Engineer: The target is an Activator of Hsp90 ATPase 1 family protein from Bacteroidota: METAKIIVQSAIHADVVKVWEYYNQPEHITKWNFADPLWHCPSAKNDLRVGGKYVARMEAKDGSFGFDFSATYTEVIEHEKIAYRLDDGRDVEIIFDNQDGTTFVTVTFDAENQNPPEVQKQGWQAILDNFKKYAENERV

The starting binder is a nanobody: EVQLVESGGGLVQPGRSLTLSCAASGFTVSRVDMGWYRQAPGKQRELVAAIQGGSTIYADSVKGRFTISRDNAKNSIYLQMNSLRPEDTALYYCAAVDLDASYFYWGQGTQVTVSS

Computed backbone of the complex, before any changes:
Amino acid sequence: METAKIIVQSAIHADVVKVWEYYNQPEHITKWNFADPLWHCPSAKNDLRVGGKYVARMEAKDGSFGFDFSATYTEVIEHEKIAYRLDDGRDVEIIFDNQDGTTFVTVTFDAENQNPPEVQKQGWQAILDNFKKYAENERV
Amino acid sequence: EVQLVESGGGLVQPGRSLTLSCAASGFTVSRVDMGWYRQAPGKQRELVAAIQGGSTIYADSVKGRFTISRDNAKNSIYLQMNSLRPEDTALYYCAAVDLDASYFYWGQGTQVTVSS
């Protein structure tokens, strides 16, 4: 079944080893994986290998909404690419392109049919922007 | 183009009622989790009521007084507000949710002022 694909991108001023670690380690994921400050990600588990499971718990802070973002990895190329399939069958691909201390991250995903595509793009871009902020604001 | 347009706010006396409306365009309200939020000056935006799938949820402060509903034919959600109190004074926002992105998208708000 053909589905529309949505692309979001960010140029992250950090090298790819750091970007990869912060994108994939659960202790980091819980700090950036939300688009709106009314939400938080209280837990994540990430078995980063082909066939491994990724689960992030996403909750509105006031308890109104919550769900598990859940997927199975289909491709893992360290510091270059990850791909996974969501439990609903949608595919997601993330490309990490390191260029002289800046990592260009491109996320391509299948659109769902509940929310408008432009809203989905805005939301996923906001998460990626929050990740950029997190990855660039390294503590000493 | 996606829009959420709230209406029905105003100045009312304590104990009276108001109905807020939120007309959606660009998506179908029956497919999307939605709710009403409010923000008083100097406070954080807070949940009032939500429709989550087939279920409803209410903030404790409004339970028994407020009712959220959905009219699929009009592509709208409503908030019936009974027994209004001065502490209900706020800018009321209609919200829709993209769960994958943990992302609210909002209308412009409609002001409700409860005072004698």
């Amino acid at each position: 079944m053909e589905t529309a694909k949505i692309i979001v991108q960010s140029a992250i001023h950090a090298d790819v080893v750091k970007v990869w670690e912060y994108y994939n380690q659960p202790e980091h994921i819980t700090k950036w994986n939300f688009a709106d400050p009314l939400w938080h990600c209280p837990s994540a588990k990430n078995d980063l290998r082909v066939g491994g499971k990724y689960v992030a718990r996403m909750e509105a802070k006031d308890g109104s909404f919550g769900f598990d973002f859940s997927a199975t990895y289909t491709e893992v190329i360290e510091h270059e690419k990850i791909a996974y399939r969501l439990d609903d069958g949608r595919d997601v691909e993330i490309i990490f392109d390191n260029q002289d201390g800046t990592t260009f991250v491109t996320v391509t995903f299948d659109a769902e049919n509940q929310n408008p595509p432009e809203v989905q793009k805005q939301g996923w871009q906001a998460i990626l922007d929050n990740f950029k902020k997190y990855a660039e604001n390294e503590r000493v | 183009e996606v829009q959420l347009v709230e209406s029905g706010g105003g100045l009312v006396q304590p104990g009276r009622s108001l109905t807020l409306s939120c007309a959606a365009s660009g998506f179908t309200v029956s497919r999307v989790d939605m709710g009403w939020y409010r923000q008083a000056p100097g406070k954080q935006r807070e949940l009032v009521a939500a429709i989550q799938g087939g279920s409803t949820i209410y903030a404790d402060s409004v339970k028994g007084r407020f009712t959220i509903s959905r009219d699929n034919a009009k592509n709208s959600i409503y908030l019936q507000m009974n027994s209004l109190r001065p502490e209900d004074t706020a800018l009321y926002y209609c919200a829709a949710v993209d769960l994958d992105a943990s992302y609210f998208y909002w209308g412009q708000g409609t002001q409700v002022t409860v005072s004698s």

Where do they meet?

Analyst: The binder's CDR3 lies against target loops bearing Phe34, Trp39, Phe65 and Phe67, and a helix bearing Val119 and Trp124. CDR1, CDR2 and framework residues add contacts. Numbering is sequential along each chain, not by an antibody scheme. All structures and binding changes here are computed, not measured.

Engineer: In the binder, Ile51 grazes target Phe65, while Tyr105 hydrogen-bonds to target Asn115 and touches Val119. Does the I51L+Y105G mutant retain less affinity than the start?

Analyst: Yes, far less is predicted, and no reliable binding pose emerges. Losing the tyrosine's contacts is a plausible cause, though neither substitution is isolated.

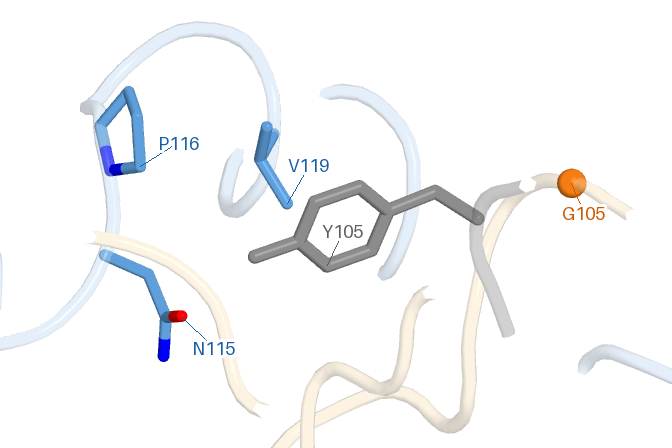
Y105G is shown with target Asn115, Pro116 and Val119, the old side chain in gray, the new residue in orange and the target in blue. The close-ups each come from a single predicted structure, whose polar contacts are dashed; the discussion ignores those that don't recur across predictions.

Engineer: Binder Asp100 forms a salt bridge with target Arg90 and touches Trp124. Does D100V+Y105L, which also replaces that tyrosine, make a weaker binder?

Analyst: Yes, much weaker in the prediction, with no dependable placement. Neither new side chain can make the old polar bonds, which may explain it.

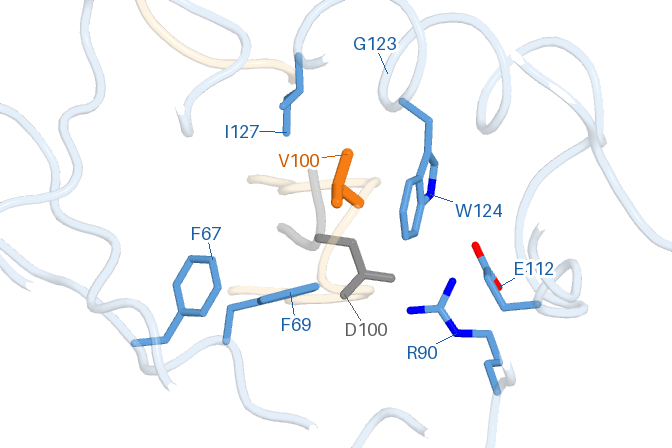
D100V is shown with target Arg90 and Trp124.

Engineer: What is your verdict on A50M+D100I, changing the same aspartate and an alanine resting on target Phe65?

Analyst: Unfavourable; predicted binding falls sharply. The pose is uncertain, but isoleucine cannot keep the salt bridge, and methionine may crowd its site.

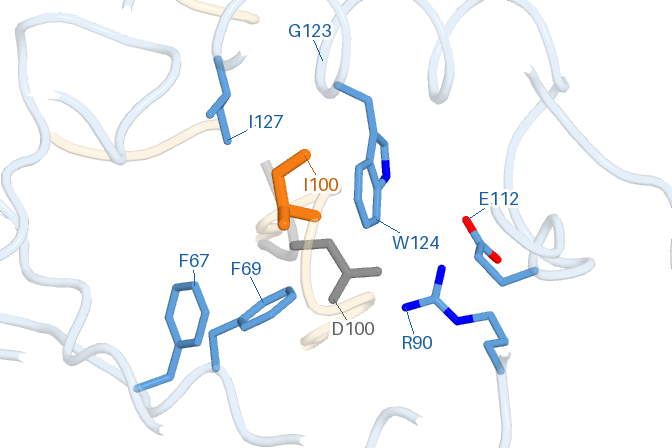
D100I is shown with target Phe67, Arg90 and Trp124.

Engineer: Binder Val32 brushes target Gln114 and Asn115. Binder Ser102 sits against target Phe34 and Trp39, with backbone hydrogen bonds to Ala35, Asp36 and Trp39. Does V32I+S102R disrupt association?

Analyst: Yes, modelled association is severely disrupted, leaving no trustworthy pose. A long, charged arginine probably suits those aromatic surroundings poorly.

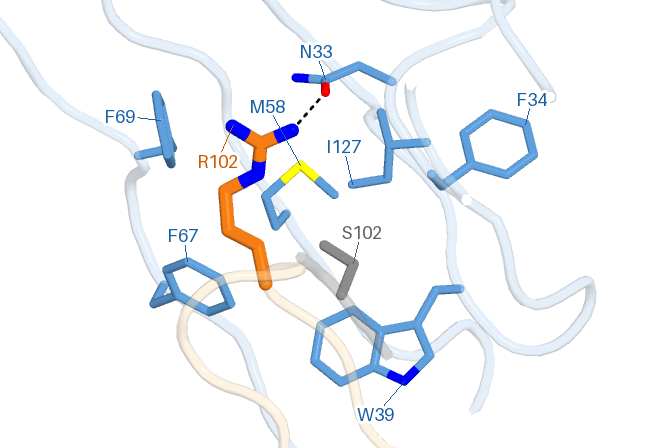
S102R is shown with target Phe34, Trp39 and Met58.

Engineer: Binder Asp33 touches target Phe65, and binder Ile57 scarcely reaches target Gly63 and Ser64. Does D33P+I57K retain less affinity?

Analyst: No, it is predicted to hold more, and becomes the current lead. Pro33 keeps the Phe65 contact, and Lys57 hydrogen-bonds to the backbone of target Gly63, although binder Ser102 loses its bond to target Ala35. The new bond or an uncharged neighbour for the aromatic ring could be responsible.

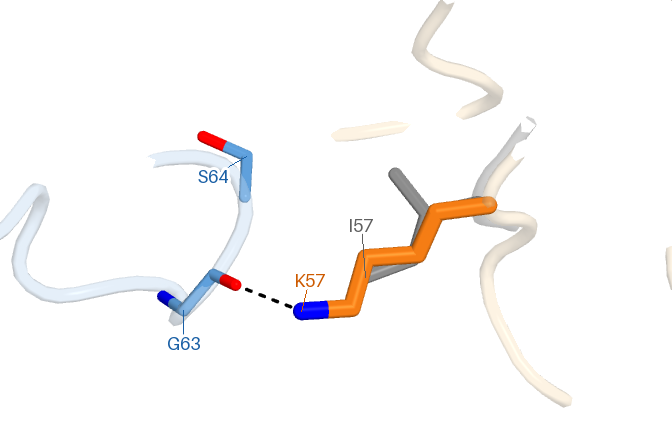
I57K is shown with target Gly63 and Ser64.

Engineer: In this lead, Gln52 skims target Phe65, and Ser102 still meets target Phe34 and Trp39. Does Q52W+S102L weaken binding?

Analyst: Yes, computed binding is far weaker, without a credible pose. Added bulk at either position may be hard to accommodate.

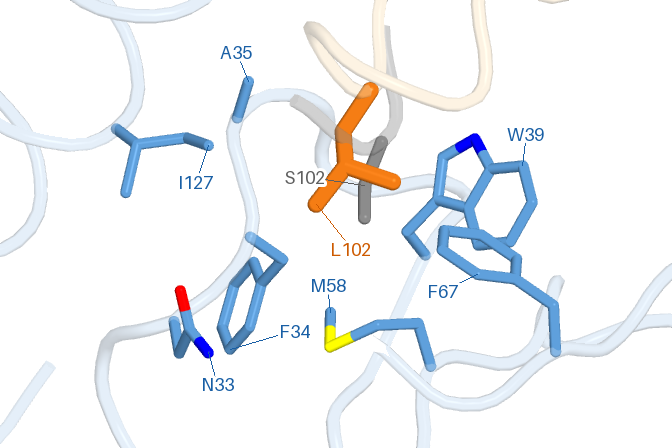
S102L is shown with target Phe34, Trp39 and Phe67.

Engineer: How do you judge R31N+S102V? Besides that serine, it replaces an arginine that touches target Gln114 and hydrogen-bonds to the Asn113 backbone.

Analyst: Unfavourable; expected binding drops steeply. Asn31 loses the hydrogen bond. Val102 reaches target Met58 and Phe67 but gives up Phe34 and the backbone bond to Trp39, suggesting that a branched side chain shifts the loop.

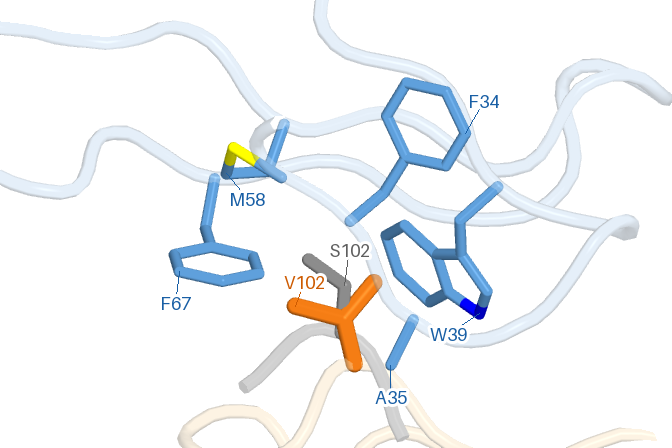
S102V is shown with target Phe34, Trp39, Met58 and Phe67.

Engineer: D100E+S102A alters the aspartate paired with target Arg90 and the serine beside target Trp39. Does it disrupt association?

Analyst: No, predicted association improves, making this the current lead. Glu100 keeps the salt bridge, hydrogen-bonds to target Trp124 and reaches Phe67 and Phe69. Ala102 fits against target Phe34, Trp39 and Met58, with backbone bonds to Ala35 and Asp36. Longer reach with the same charge, a compact nonpolar neighbour for the rings, or both may help.

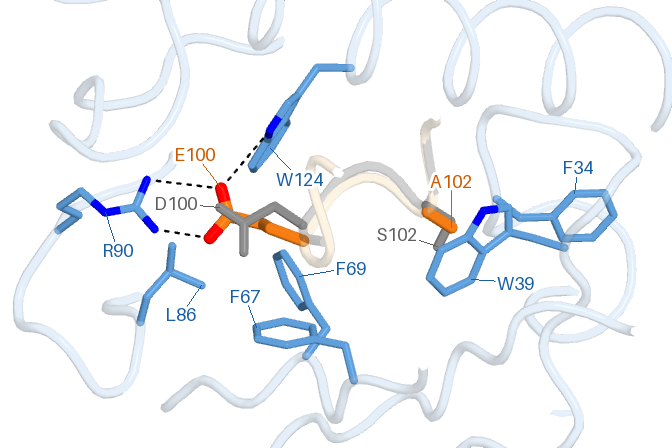
D100E+S102A is shown with target Phe34, Trp39, Arg90 and Trp124.

Engineer: Binder Leu99 now lies on target Phe65 and Phe67, and binder Tyr105 still bonds to target Asn115. Does the L99D+Y105F mutant retain less affinity?

Analyst: Yes, much less by prediction. Asp99 keeps only target Phe67, and Phe105 only target Val119. Placing charge against an aromatic patch and removing a bonding hydroxyl are both likely costs.

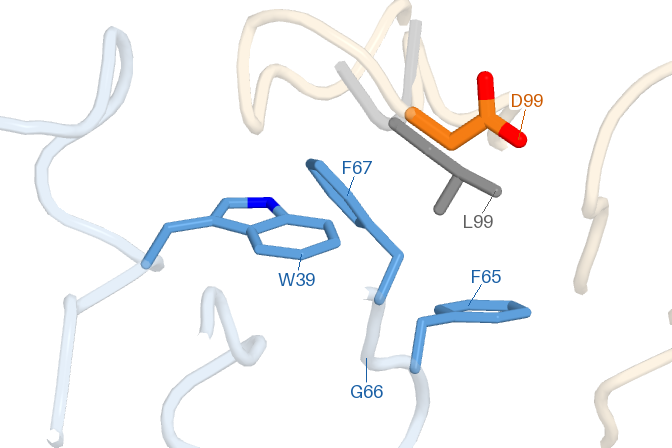
L99D is shown with target Trp39, Phe65 and Phe67.

Engineer: G26V+A102V replaces a glycine just brushing target Pro116 and the alanine against target Phe34, Trp39 and Met58. Is this a weaker binder?

Analyst: Yes, it is modelled as far weaker and cannot be placed reliably. Valine at binder position 102 again accompanies a large loss, though replacing glycine could also strain CDR1.

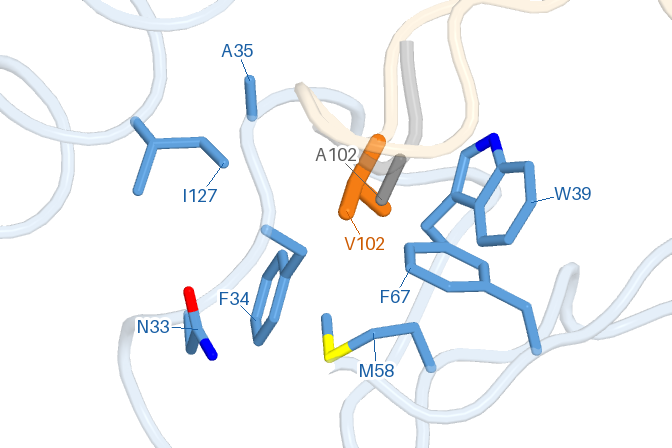
A102V is shown with target Phe34, Trp39 and Met58.

Engineer: Binder Val32 contacts target Gln114 and Asn115. Binder Asp98 also touches Asn115, near the like charge of target Glu112. What verdict does V32I+D98G get?

Analyst: Unfavourable; computed binding falls a long way. Ile32 keeps only Gln114, Gly98 makes no steady contact, and binder Leu99 and Glu100 lose some aromatic packing. Glycine may loosen the loop, outweighing any relief of repulsion.

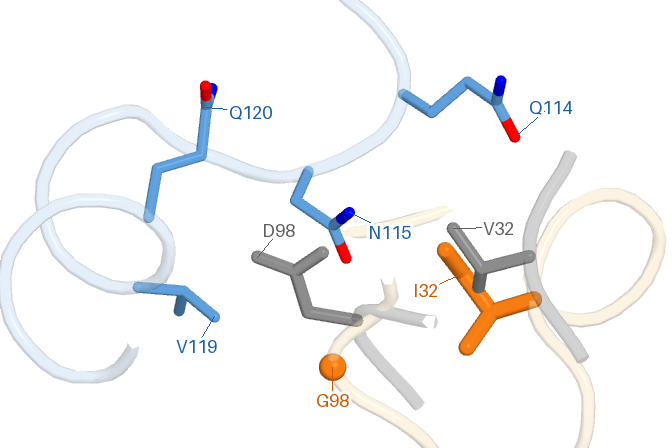
V32I+D98G is shown with target Gln114 and Asn115.

Engineer: Binder Glu100 bonds to target Arg90 and Trp124, while binder Ala101 touches target Gly123 and pairs backbones with Ala35. Does E100L+A101V disrupt association?

Analyst: Yes, heavily in the prediction. Leu100 touches only target Glu112, and Val101 gains target Trp124 but loses its backbone bond. Nonpolar bulk seems a poor replacement for those polar links.

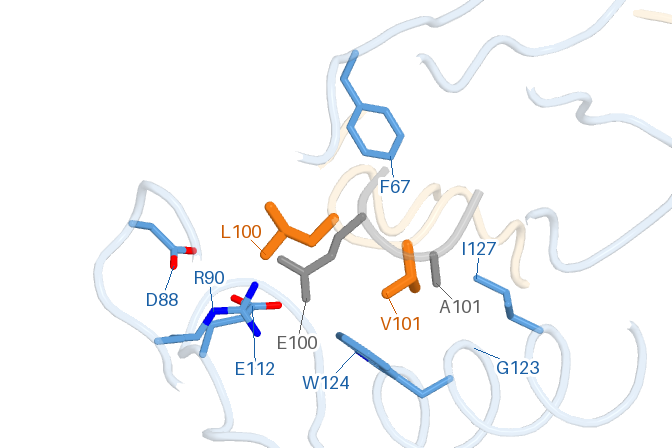
E100L+A101V is shown with target Arg90, Glu112, Gly123 and Trp124.

Engineer: P33D+D98K restores aspartate beside target Phe65 and reverses the binder's charge near target Glu112 and Asn115. Does it retain less affinity?

Analyst: Yes, far less is expected. Lys98 does form a salt bridge with Glu112, but leaves Asn115, and binder Phe27, Val32 and Leu99 lose contacts. Either substitution could be disturbing how the loops sit.

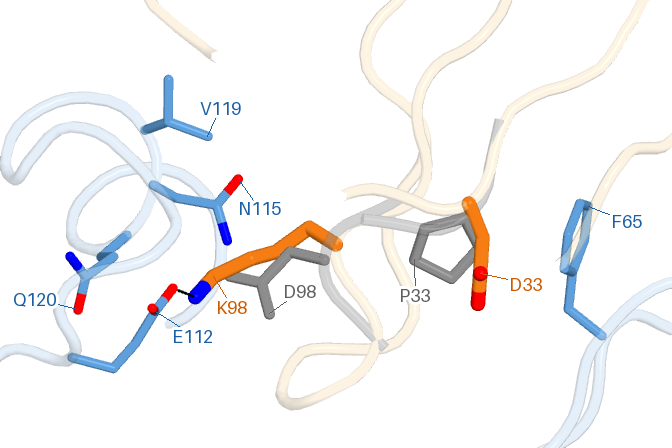
P33D+D98K is shown with target Phe65, Glu112 and Asn115.

Engineer: Binder Arg31 now touches target Gln114 and bonds to it through the backbone. Binder Phe104 rests on target Leu38, Trp39 and Phe65. Does R31K+F104Y weaken binding?

Analyst: No, predicted binding is stronger, and this becomes the current lead. Lys31 stays against Gln114. Tyr104 trades Phe65 for target Asp36 and hydrogen-bonds to Trp39. A ring that also offers a polar group may help, but the lysine's share is unresolved.

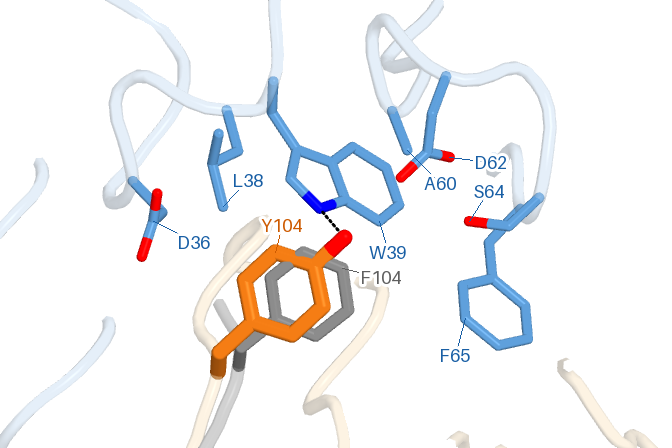
F104Y is shown with target Asp36, Leu38, Trp39 and Phe65.

Engineer: How would you rate G26M+A102W? The glycine hardly meets target Pro116, and the alanine pairs backbones with target Ala35 and Asp36.

Analyst: Unfavourable; modelled binding drops greatly. Met26 finds no stable partner. Trp102 spreads over target Trp39, Met58, Phe67 and Ile127 but loses the backbone bonds, probably because its bulk displaces the loop.

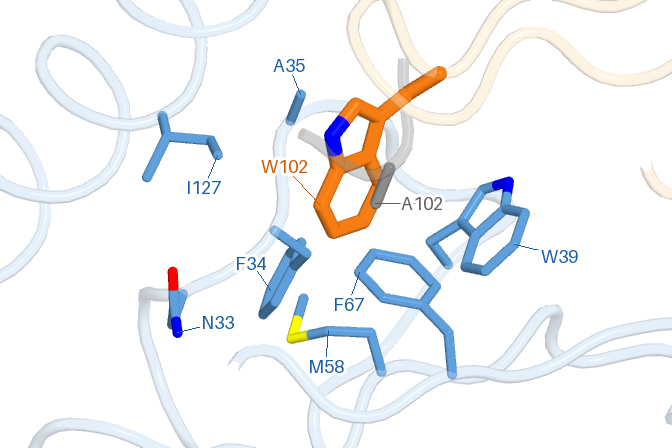
A102W is shown with target Trp39, Met58, Phe67 and Ile127.

Engineer: Binder Tyr104 and Tyr105 hydrogen-bond to target Trp39 and Asn115, respectively. Does Y104R+Y105V disrupt association?

Analyst: Yes, severe disruption is predicted. Arg104 gains a salt bridge to target Asp62 and a hydrogen bond to Ser64, while Val105 keeps only target Val119. These apparently cannot replace the tyrosines' packing and bonds.

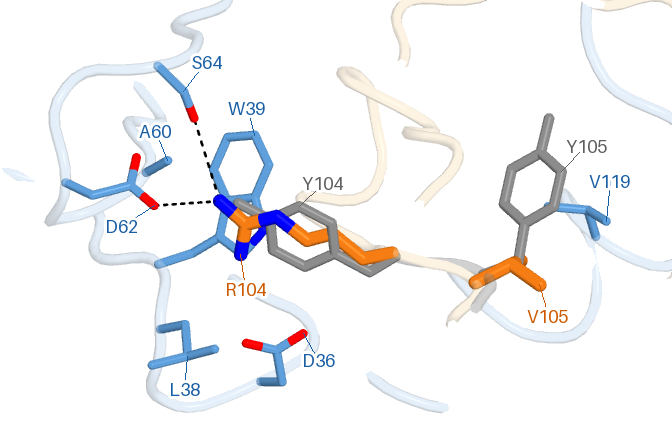
Y104R+Y105V is shown with target Trp39, Asp62, Ser64 and Val119.

Engineer: D98L+A102Q changes the aspartate against target Asn115 and the alanine against target Phe34 and Trp39. Does this mutant retain less affinity?

Analyst: Yes, less is predicted, though the loss is milder than the others. Leu98 touches target Asn115 and Val119, and Gln102 hydrogen-bonds to the backbone of target Ala35 and Asp36, perhaps partly offsetting its size. Binder Val2 and Phe27 lose contact with target Pro116.

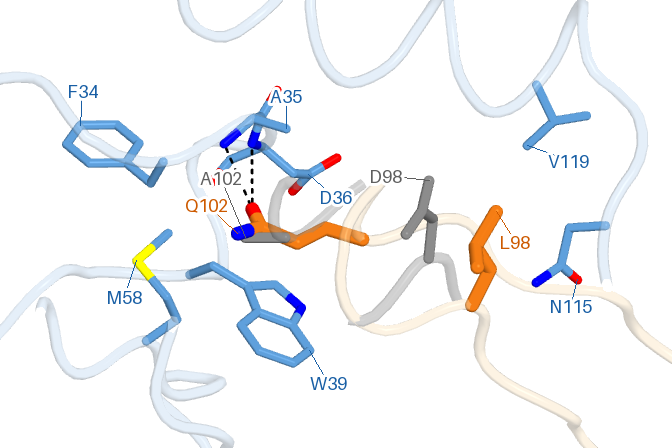
D98L+A102Q is shown with target Ala35, Asp36, Asn115 and Val119.

Engineer: Which design comes out best overall?

Analyst: The one carrying R31K+D33P+I57K+D100E+S102A+F104Y, predicted to bind far better than the start, with a confidently modelled interface: EVQLVESGGGLVQPGRSLTLSCAASGFTVSKVPMGWYRQAPGKQRELVAAIQGGSTKYADSVKGRFTISRDNAKNSIYLQMNSLRPEDTALYYCAAVDLEAAYYYWGQGTQVTVSS

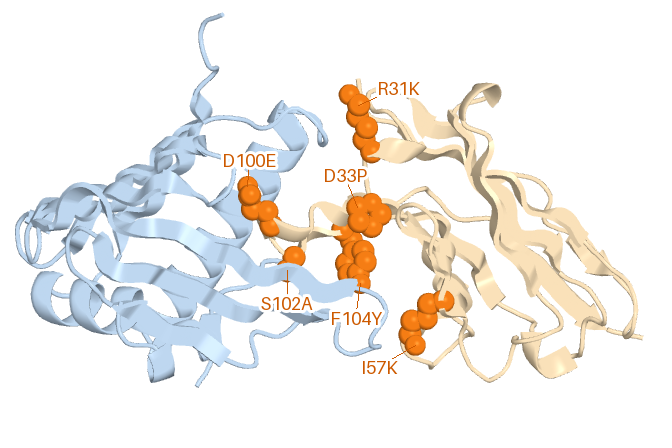
The whole final complex is shown with the target pale blue, the binder pale orange and side chains that differ from the start as orange spheres.

Engineer: What does this target want from a binder?

Analyst: Substitutions come in pairs here, so single-position preferences are inferences. The predictions favour a CDR3 that combines aromatic packing with well-placed polar bonds. Binder Val97 and Leu99 cover target Trp39 and Phe65, and binder Glu100 reaches target Arg90 and Trp124. Alanines at binder positions 101 and 102 suit backbone pairing with the target's Ala35 and Asp36 stretch. Tyrosines at 103, 104 and 105 pack while hydrogen-bonding to target Gln122, Trp39 and Asn115. Around that core, the favoured binder has Pro33 against target Phe65 and lysines at 31 and 57.

The predictions disfavour nonpolar replacements at binder position 100, bulky or branched residues at 102, aspartate at 99, arginine at 104 and loss of Tyr105. They also favour keeping binder Asp98 despite nearby target Glu112, since every mutant replacing it fares worse, even one that gains a salt bridge.